How single mutations and small sets of mutations change a binder for TfoX

The target is competence protein TfoX from Pseudomonadota; the sequence shown may be one domain of it.

Target sequence: MDNEAIEEMFEAVSPISIRKMFGGKGIYRDGVIFALELRDEILLKADAETAPLFSAAGARQWTYEGKKGKPVLMPYWSVPDAALDDPDEMAKWARLACEAGFRTAKT
Starting binder sequence: MKEFEKIQKRVFKKFEKKLKKNGINPSEFYNLLKKEDYDAAMAFITGNIAEALEEGISEDELVEKLYKDFLEYLKDQ

Computed backbone of the complex, before any changes:
Amino acid sequence: MDNEAIEEMFEAVSPISIRKMFGGKGIYRDGVIFALELRDEILLKADAETAPLFSAAGARQWTYEGKKGKPVLMPYWSVPDAALDDPDEMAKWARLACEAGFRTAKT
Amino acid sequence: MKEFEKIQKRVFKKFEKKLKKNGINPSEFYNLLKKEDYDAAMAFITGNIAEALEEGISEDELVEKLYKDFLEYLKDQ
């Protein structure tokens, strides 16, 4: 996704900053990362409070294979399908991601 | 997949050698990342390994890309 498309997707939490990071893009608000663009997919930050909401909405948690084949569960989740066609839903999930990012940065 | 894990280990080992060759202690690599960027950086690095496997990019070429991306990260901080 180009930066204009990312900015449009996250209009409800504007202004955002986009920085290249290891071949992908980190998406920040007020210096705090809250989303990723990874190979044309947006992933949203979650924490203990919001991860159950993403799971209930059918989102997929970013996972990679760690040592001895054990999965490593990352605090980044796909955008729920309902939000892809609904700007009000997208705004809700974007705000939740920003809140999770700010909570994580304070710890 | 055990094959992905083996490739990941080789790539990280080569990346550490690249860092050392350029005067960067591999243990300092993690200290040079912002704490809040750590999980994001790992997601991108593992995604780069998956892309290399899909597109047939050599491990050496991937390591050069990772090093370049790391320098860009530091520059933008």

Everything below, structures and outcomes alike, comes from a model's predictions; no binding has been measured.

Problem: The first candidate carries F44L. In the starting design, F44 sits in helix 3 of the binder and lies against M21, F22, G24, K25, L36 and L38 of the target. What happens when this aromatic ring becomes a smaller, branched side chain?

Solution: The mutation is predicted to be advantageous, and L44 is carried forward. L44 keeps M21, F22, L36 and L38 but gives up G24 and K25. Elsewhere on helix 3, N48 gains a hydrogen bond to the target's R39, and E51 a salt bridge with it. A likely reason is that leucine fits this greasy patch with less bulk than phenylalanine.

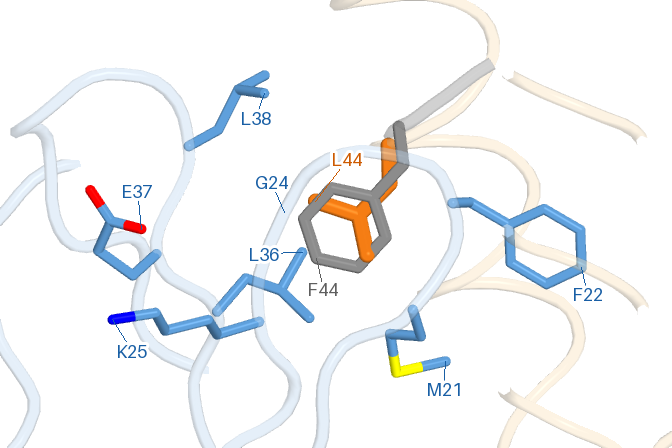
Close-up of F44L with the old side chain in gray, the new one in orange and target residues M21, F22, G24, K25, L36, E37 and L38 in blue. Throughout, dashed lines are the polar contacts of just the one model drawn; a bond that most other predictions lack is treated as absent in the text.

Problem: The next candidate combines K35S/N48L/D69V. K35, in helix 2, has no lasting target contact. N48, in helix 3, hydrogen-bonds through its side chain to the backbone of F22 and also to R39. D69, in helix 4, lies on F22 and hydrogen-bonds to the backbone of G23. Can the binder trade these polar groups away?

Solution: Together the mutations are predicted to destabilize the complex, so none is kept. L48 only grazes F22 and G23, and V69 still covers F22 but has no hydrogen bond. D37 gains a salt bridge with the target's K45 while losing Y28, which does not rescue the candidate. Probably the lost hydrogen bonds matter, since leucine and valine side chains cannot form them, but the set does not show which mutation does the harm.

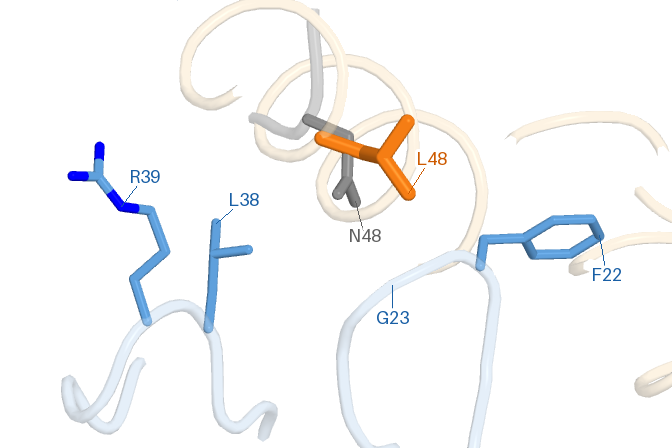
Close-up of N48L with target residues F22, G23, L38 and R39.

Problem: G47A adds one methyl group in helix 3, where G47 comes only lightly near the target's L38 and W62. Does filling that small space change anything?

Solution: The mutation is predicted to be tolerated, with no clear gain, and the best design so far stays as it was. A47 now rests on W62, and A40 and A43 pick up contacts with M21 and M74. Against that, D39 loses M74 and N48 loses its hydrogen bond to R39. The gains and losses may simply offset each other.

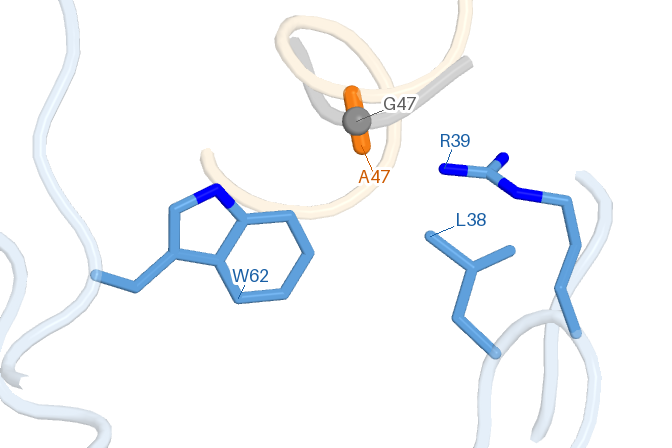
Close-up of G47A with target residues L38, R39 and W62.

Problem: L44Y/F70L puts an aromatic ring back at position 44, this time with a hydroxyl, and removes one from helix 4. L44 touches M21, F22, L36 and L38; F70 touches F22. Does the larger, more polar side chain at 44 pay off?

Solution: Predicted affinity is lower, and both mutations are dropped. Y44 in fact reaches more of the target, adding G24 and K25 and hydrogen bonds to the backbone of K25 and G26, while L70 stays on F22. D37 loses its contact and hydrogen bond with Y28. More contact at 44 therefore does not mean a better prediction. Tyrosine's bulk may suit this patch poorly, as phenylalanine's seemed to, though F70L could share the blame.

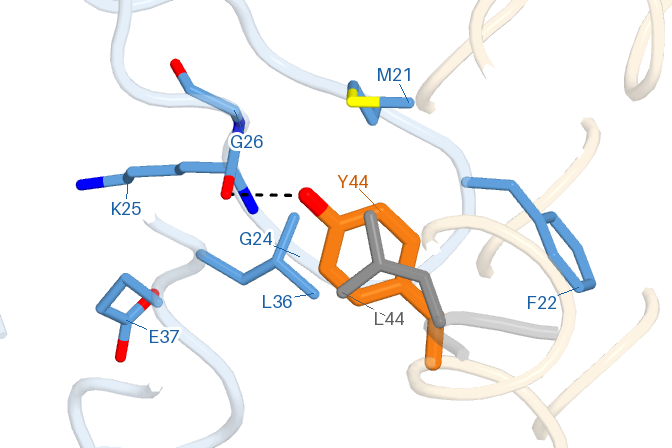
Close-up of L44Y with target residues M21, F22, G24, K25, G26, L36 and E37.

Problem: N48W/K65H/Q77V places a large aromatic residue where N48 hydrogen-bonds to R39 and to the backbone of F22. K65, in helix 4, comes only slightly near G23, and Q77, at the binder's end, slightly near R19. Is there room for the change?

Solution: The combination is predicted to be severely damaging, and it is set aside. The model does not place the new side chains with confidence, so there are no reliable new contacts to interpret. Tryptophan is much larger than asparagine and could crowd the spot, but the three mutations were never separated.

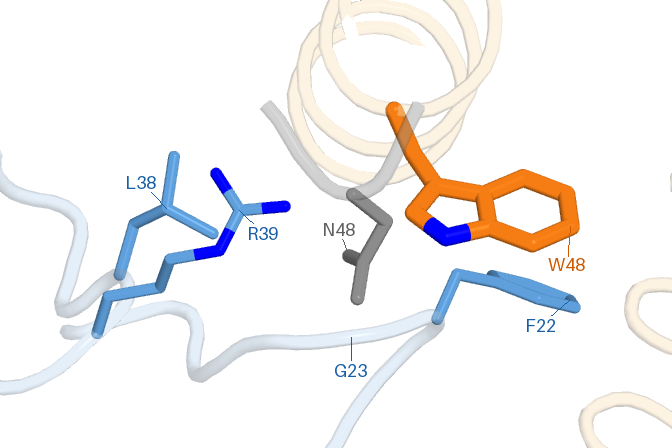
Close-up of N48W with target residues F22, G23, L38 and R39.

Problem: L33M exchanges one greasy side chain for another in helix 2, where L33 lies against F22. Does the shape of the side chain matter here?

Solution: Hardly, it seems: the mutation is predicted to be tolerated, but it brings no improvement and is not kept. M33 still covers F22, while N48 loses its hydrogen bond to R39. Both side chains are nonpolar and of similar size, which probably explains the small effect.

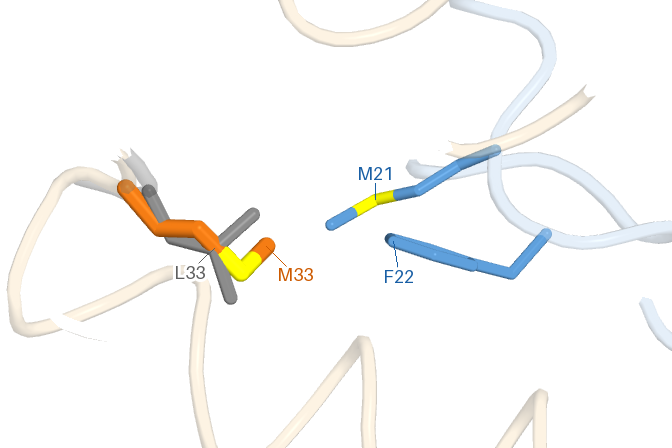
Close-up of L33M with target residues M21 and F22.

Problem: F4V/Y73L shrinks two aromatic residues at once. F4, in helix 1, rests on the target's E65, and Y73, in helix 4, rests on M21. Are smaller greasy side chains good enough?

Solution: This pair is expected to hurt binding, and the best design so far is unchanged. V4 has no lasting contact with the target, and L73 moves from M21 to F22. D37 also loses Y28, and A43 loses W62. The smaller side chains probably cover less surface, though the pair does not reveal which position matters more.

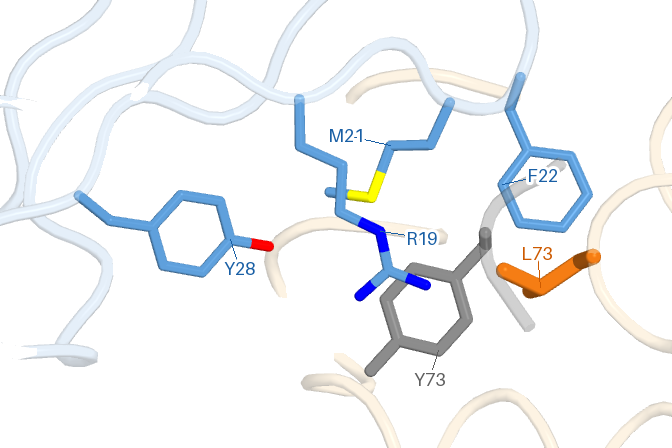
Close-up of Y73L with target residues R19, M21, F22 and Y28.

Problem: A50K places a long, positively charged side chain in helix 3, at a position where A50 has no lasting contact with the target. Can a mutation away from the contacts matter?

Solution: Here it does: the candidate is predicted to be advantageous, and K50 is carried forward. K50 has no lasting target contact either. The one listed gain is elsewhere, where E36 now rests on the target's A105. The contacts do not explain the improvement.

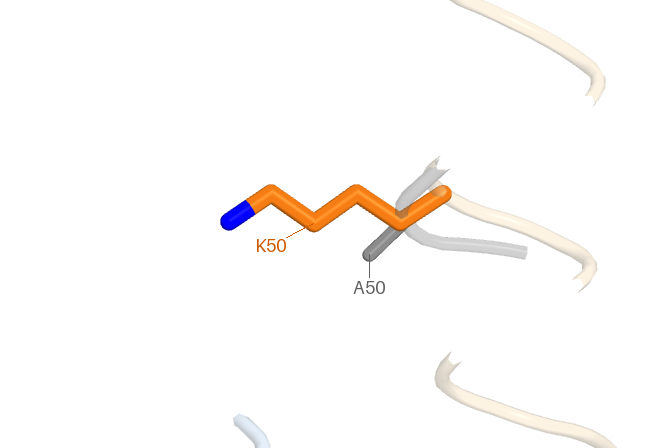
Close-up of A50K, with no target residue close enough to be drawn.

Problem: A43V/E51R changes two positions in helix 3. A43 rests on W62, and E51 rests on R39. What do a larger greasy side chain at one and a reversed charge at the other do?

Solution: Together they are predicted to stabilize the complex, and both V43 and R51 are carried forward. V43 spreads over L36, W62, M74 and Y76, while R51 still lies on R39 despite the matching charges. N48 also gains a hydrogen bond to the backbone of G23. The added greasy contact from valine is a plausible cause, but the pair does not prove it.

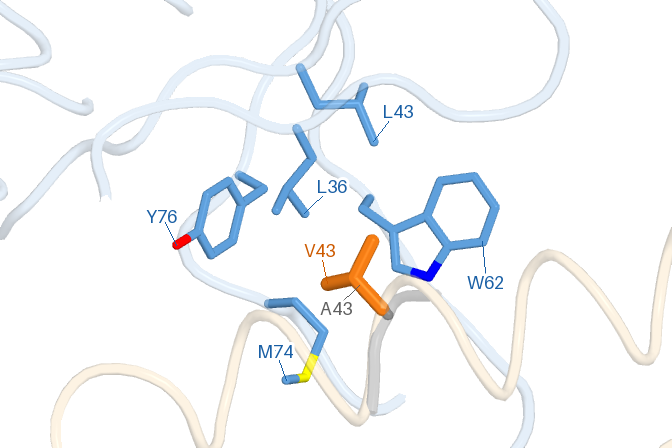
Close-up of A43V with target residues L36, L43, W62, M74 and Y76.

Problem: L66T replaces a greasy residue in helix 4 with a smaller, more polar one. L66 lies against F22. Can threonine do the same job?

Solution: Not according to the model, which puts predicted affinity lower; L66 stays. T66 still touches F22, and K50 gains a contact with Y64, while K65 loses G23. Threonine's hydroxyl probably makes it a poorer partner than leucine in a greasy setting.

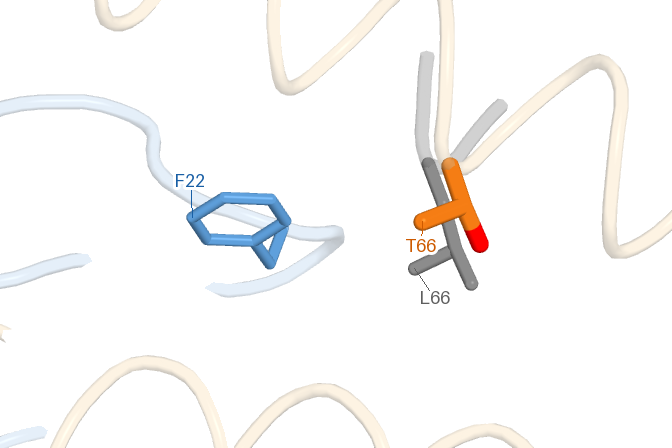
Close-up of L66T with target residue F22.

Problem: E5K/V43A/L44F reverses a charge in helix 1 and restores the starting residues at 43 and 44. E5 rests on K67 and hydrogen-bonds to the backbone of K68. V43 covers L36, W62, M74 and Y76; L44 covers M21, F22, G24, L36 and L38. Does the new charge make up for the rest?

Solution: The candidate is predicted to be damaging, and all three mutations are rejected. K5 does gain a salt bridge with E65, as opposite charges allow. But A43 keeps only W62, while F44 adds K25 to the contacts of L44. Losing valine's greasy cover is a reasonable suspect, though the three effects cannot be separated.

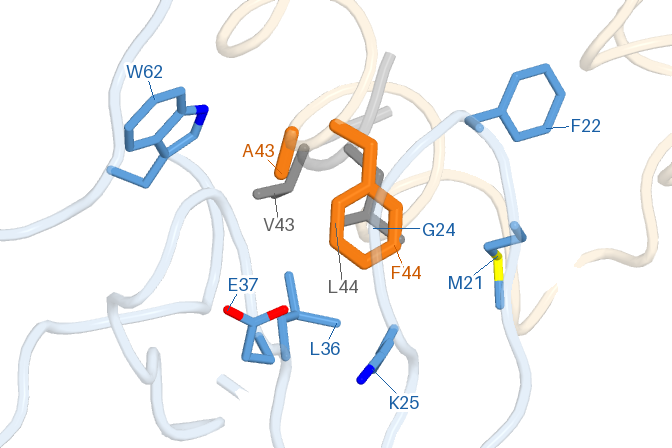
Close-up of L44F and V43A with target residues M21, F22, G24, K25, L36, E37 and W62.

Problem: A40G removes a methyl group from helix 3, where A40 rests on L36 and Y76. How much can so small a group matter?

Solution: Enough to be noticed: the mutation is predicted to destabilize the complex, and A40 is retained. G40 only lightly approaches M21, L36 and Y76, and D37 loses both its contact and its hydrogen bond with Y28. E5 and Q8 gain hydrogen bonds to the target's backbone without making up the difference. Glycine offers no side chain for contact and makes a helix more flexible, so either effect may contribute.

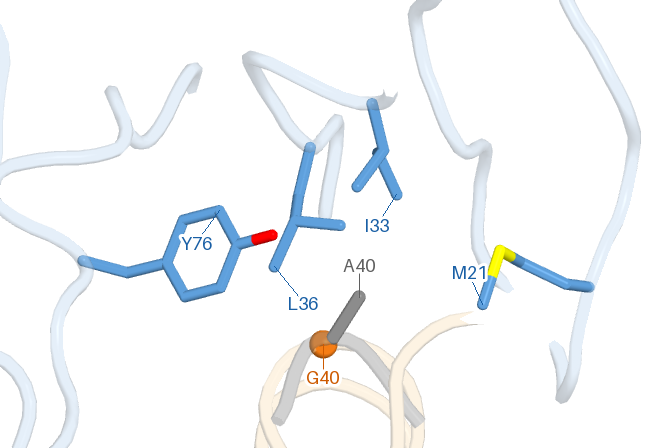
Close-up of A40G with target residues M21, I33, L36 and Y76.

Problem: E36V/T46I/F70Y touches three helices. E36, in helix 2, comes slightly near I33 and A105. T46, in helix 3, hydrogen-bonds to W62 and rests on Y64. F70, in helix 4, covers F22. Does swapping polar for greasy at two sites, and adding a hydroxyl at the third, help?

Solution: The set is predicted to be advantageous, and V36, I46 and Y70 are all carried forward. I46 gives up the hydrogen bond but lies on both W62 and Y64; V36 has only slight contact with M21 and Y28; Y70 stays on F22. D37 leaves Y28 and forms a salt bridge with K45. Isoleucine's greasy surface probably suits the two aromatic residues, but the gain belongs to the set as a whole.

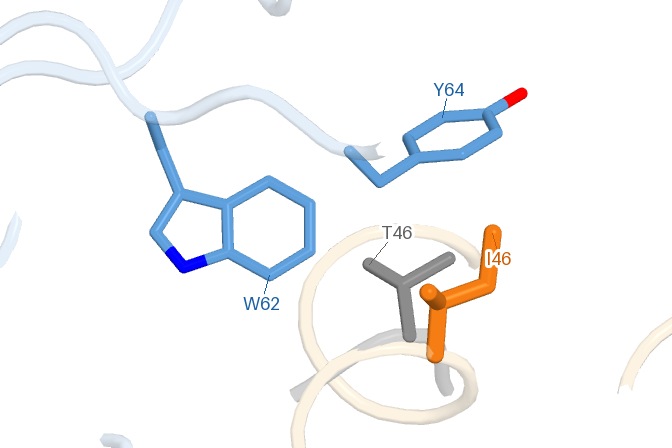
Close-up of T46I with target residues W62 and Y64.

Problem: L33S/L44F/I45Y alters a group of greasy residues. L33, in helix 2, and I45, in helix 3, both lie on F22, while L44 covers M21, G24, L36 and L38. Can the surface around F22 take more polar side chains?

Solution: The combination is predicted to be strongly damaging and is discarded. S33 and Y45 both lose their lasting contact with the target. F44 reaches F22 and K25 as well as the old partners of L44, and L32 moves onto F22, but N48 loses G23. Loss of greasy cover over F22 is the likeliest reading, without showing how much each mutation contributes.

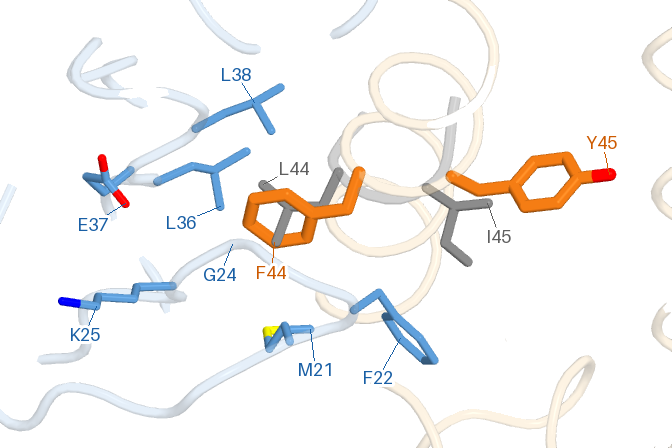
Close-up of L44F and I45Y with target residues M21, F22, G24, K25, L36, E37 and L38.

Problem: D37W/D39W/V43F brings in three large aromatic side chains. D37, in a loop, forms a salt bridge with K45 and rests on I33. D39, in helix 3, rests on M74 and P75, and V43 covers L36, W62 and M74. Is bigger better here?

Solution: Far from it: predicted affinity is much lower, and the best design so far remains. The model gives no trustworthy position for the new residues, so their contacts cannot be read. The extra bulk, together with the loss of the acid that pairs with K45, may be to blame, but the mutations were made together.

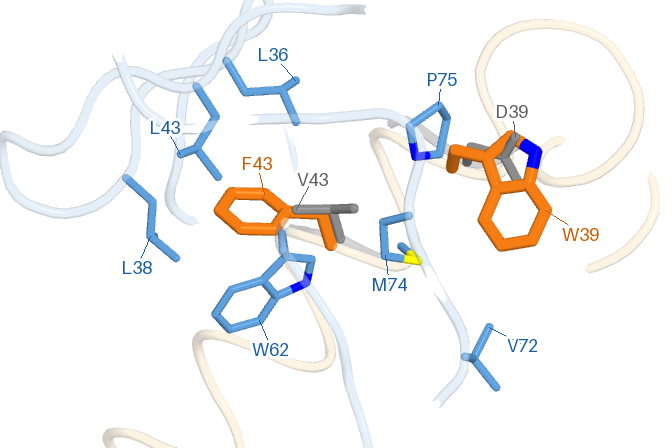
Close-up of V43F and D39W with target residues L36, L38, L43, W62, V72, M74 and P75.

Problem: A40G/G47A removes a methyl at one point in helix 3 and adds one at another. A40 rests on L36 and Y76, and G47 comes lightly near L38 and W62. Do the two changes balance?

Solution: The pair is predicted to be tolerated, leaving predicted affinity about the same, and neither mutation is kept. G40 is reduced to slight contact, while A47 rests on L38 and W62. Y73 gains a hydrogen bond to Y28, but N48 loses the one to the backbone of G23. Alanine at 47 may offset the glycine at 40, although A40G alone was tried on an earlier design, so the comparison is not clean.

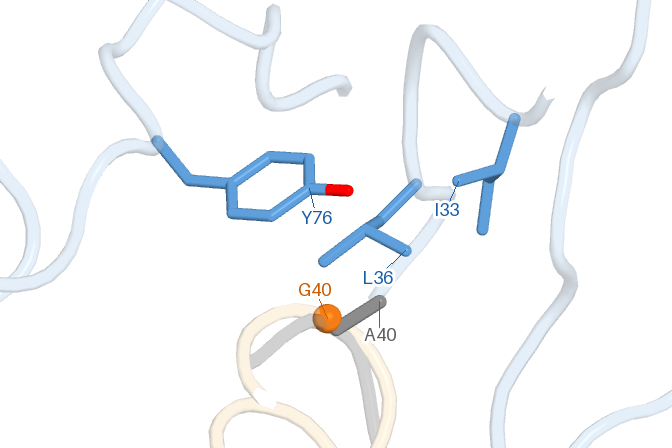
Close-up of A40G with target residues I33, L36 and Y76.

Problem: K2S/R51E/K75A removes three positive charges. K2, in helix 1, hydrogen-bonds to E65 through its own backbone. R51, in helix 3, rests on R39, and K75, in helix 4, has no lasting target contact. Are these charges needed?

Solution: Apparently not: the set is predicted to be tolerated, with no real change, so the best design so far stands. S2 hydrogen-bonds to E65 and rests on it, E51 still lies on R39, and A75 touches nothing lasting. E5 loses G66. Contact with R39 survives either charge at 51, which may be why the reversal matters little.

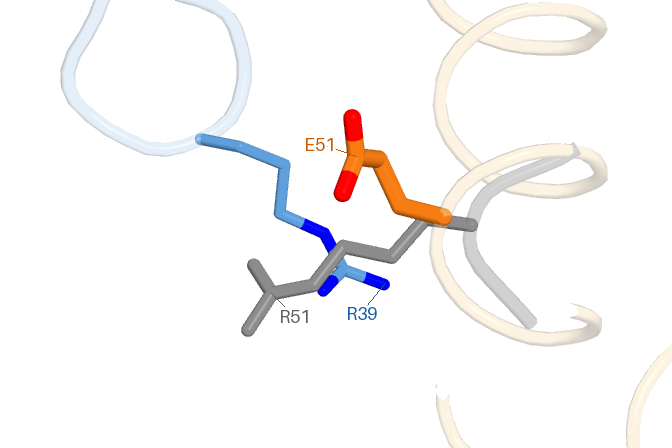
Close-up of R51E with target residue R39.

Problem: L44F/I46T returns two helix 3 positions to their starting residues. L44 covers M21, G24, L36 and L38; I46 lies on W62 and Y64. Does the design still depend on both replacements?

Solution: The pair is predicted to be damaging, and L44 and I46 stay. F44 adds F22 and K25, and T46 regains a hydrogen bond to W62 while keeping Y64. Meanwhile I45 loses F22 and N48 loses G23. Bulk at 44 and a less greasy side chain at 46 are both plausible causes, and the pair does not separate them.

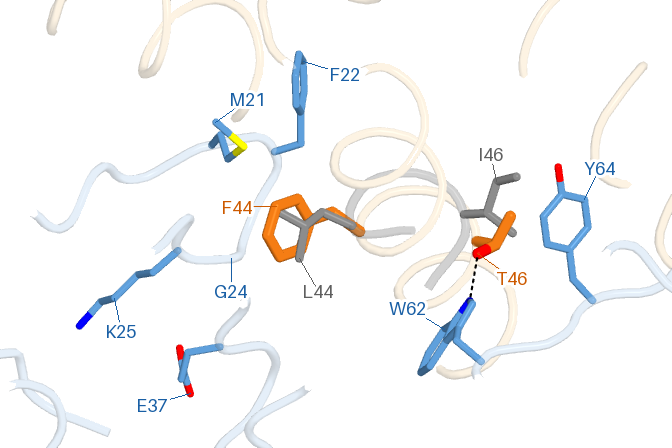
Close-up of L44F and I46T with target residues M21, F22, G24, K25, E37, W62 and Y64.

The best design overall is therefore the one completed by E36V/T46I/F70Y. Relative to the start it carries E36V/A43V/F44L/T46I/A50K/E51R/F70Y, and it is predicted to bind far better.

Best binder sequence: MKEFEKIQKRVFKKFEKKLKKNGINPSEFYNLLKKVDYDAAMVLIIGNIKRALEEGISEDELVEKLYKDYLEYLKDQ

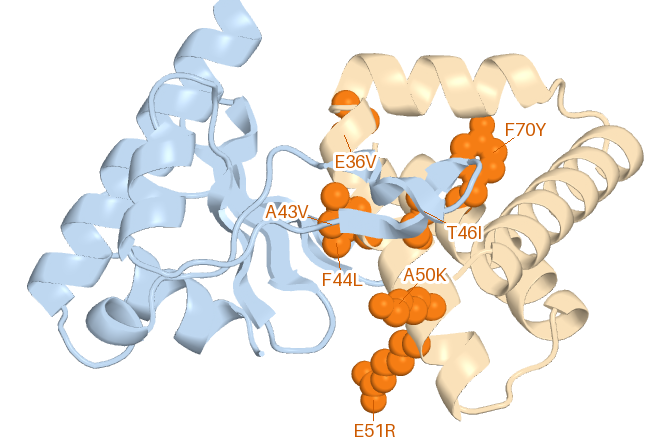
The whole final complex, with the target in pale blue, the binder in pale orange and the side chains that differ from the start as orange spheres.

What does this target want from a binder? The predictions favor a greasy face on helix 3, with side chains of moderate size. Position 44 is the clearest case: leucine over M21, L36 and L38 does better than phenylalanine when changed alone, and every candidate that put an aromatic residue back there fared worse, though always with other mutations. At 43, valine over L36, W62 and M74 is favored, and at 46, isoleucine over W62 and Y64; support for both comes only from combined mutations. Alanine at 40 looks better than glycine, with some doubt because G47A may compensate.

The target's F22 wants nonpolar cover. Leucine or methionine serves at 33, and leucine is preferred to threonine at 66. I45 also belongs to this cover, though its replacement was tested only in company. At 70, tyrosine is acceptable.

Polar groups seem to earn their place at the edges. N48 can hydrogen-bond to R39 and to the backbone of F22 and G23, and D37 can pair with K45; candidates that replaced either did worse, but never through that change alone. At 51, either charge appears acceptable beside R39. Lysine at 50 is favored for reasons the contacts do not show.

What to avoid, on these predictions, is extra bulk on helix 3, polar replacements in the cover over F22, and the assumption that more contacts mean a better binder: phenylalanine and tyrosine at 44 touch more of the target than leucine, yet the predictions favor leucine.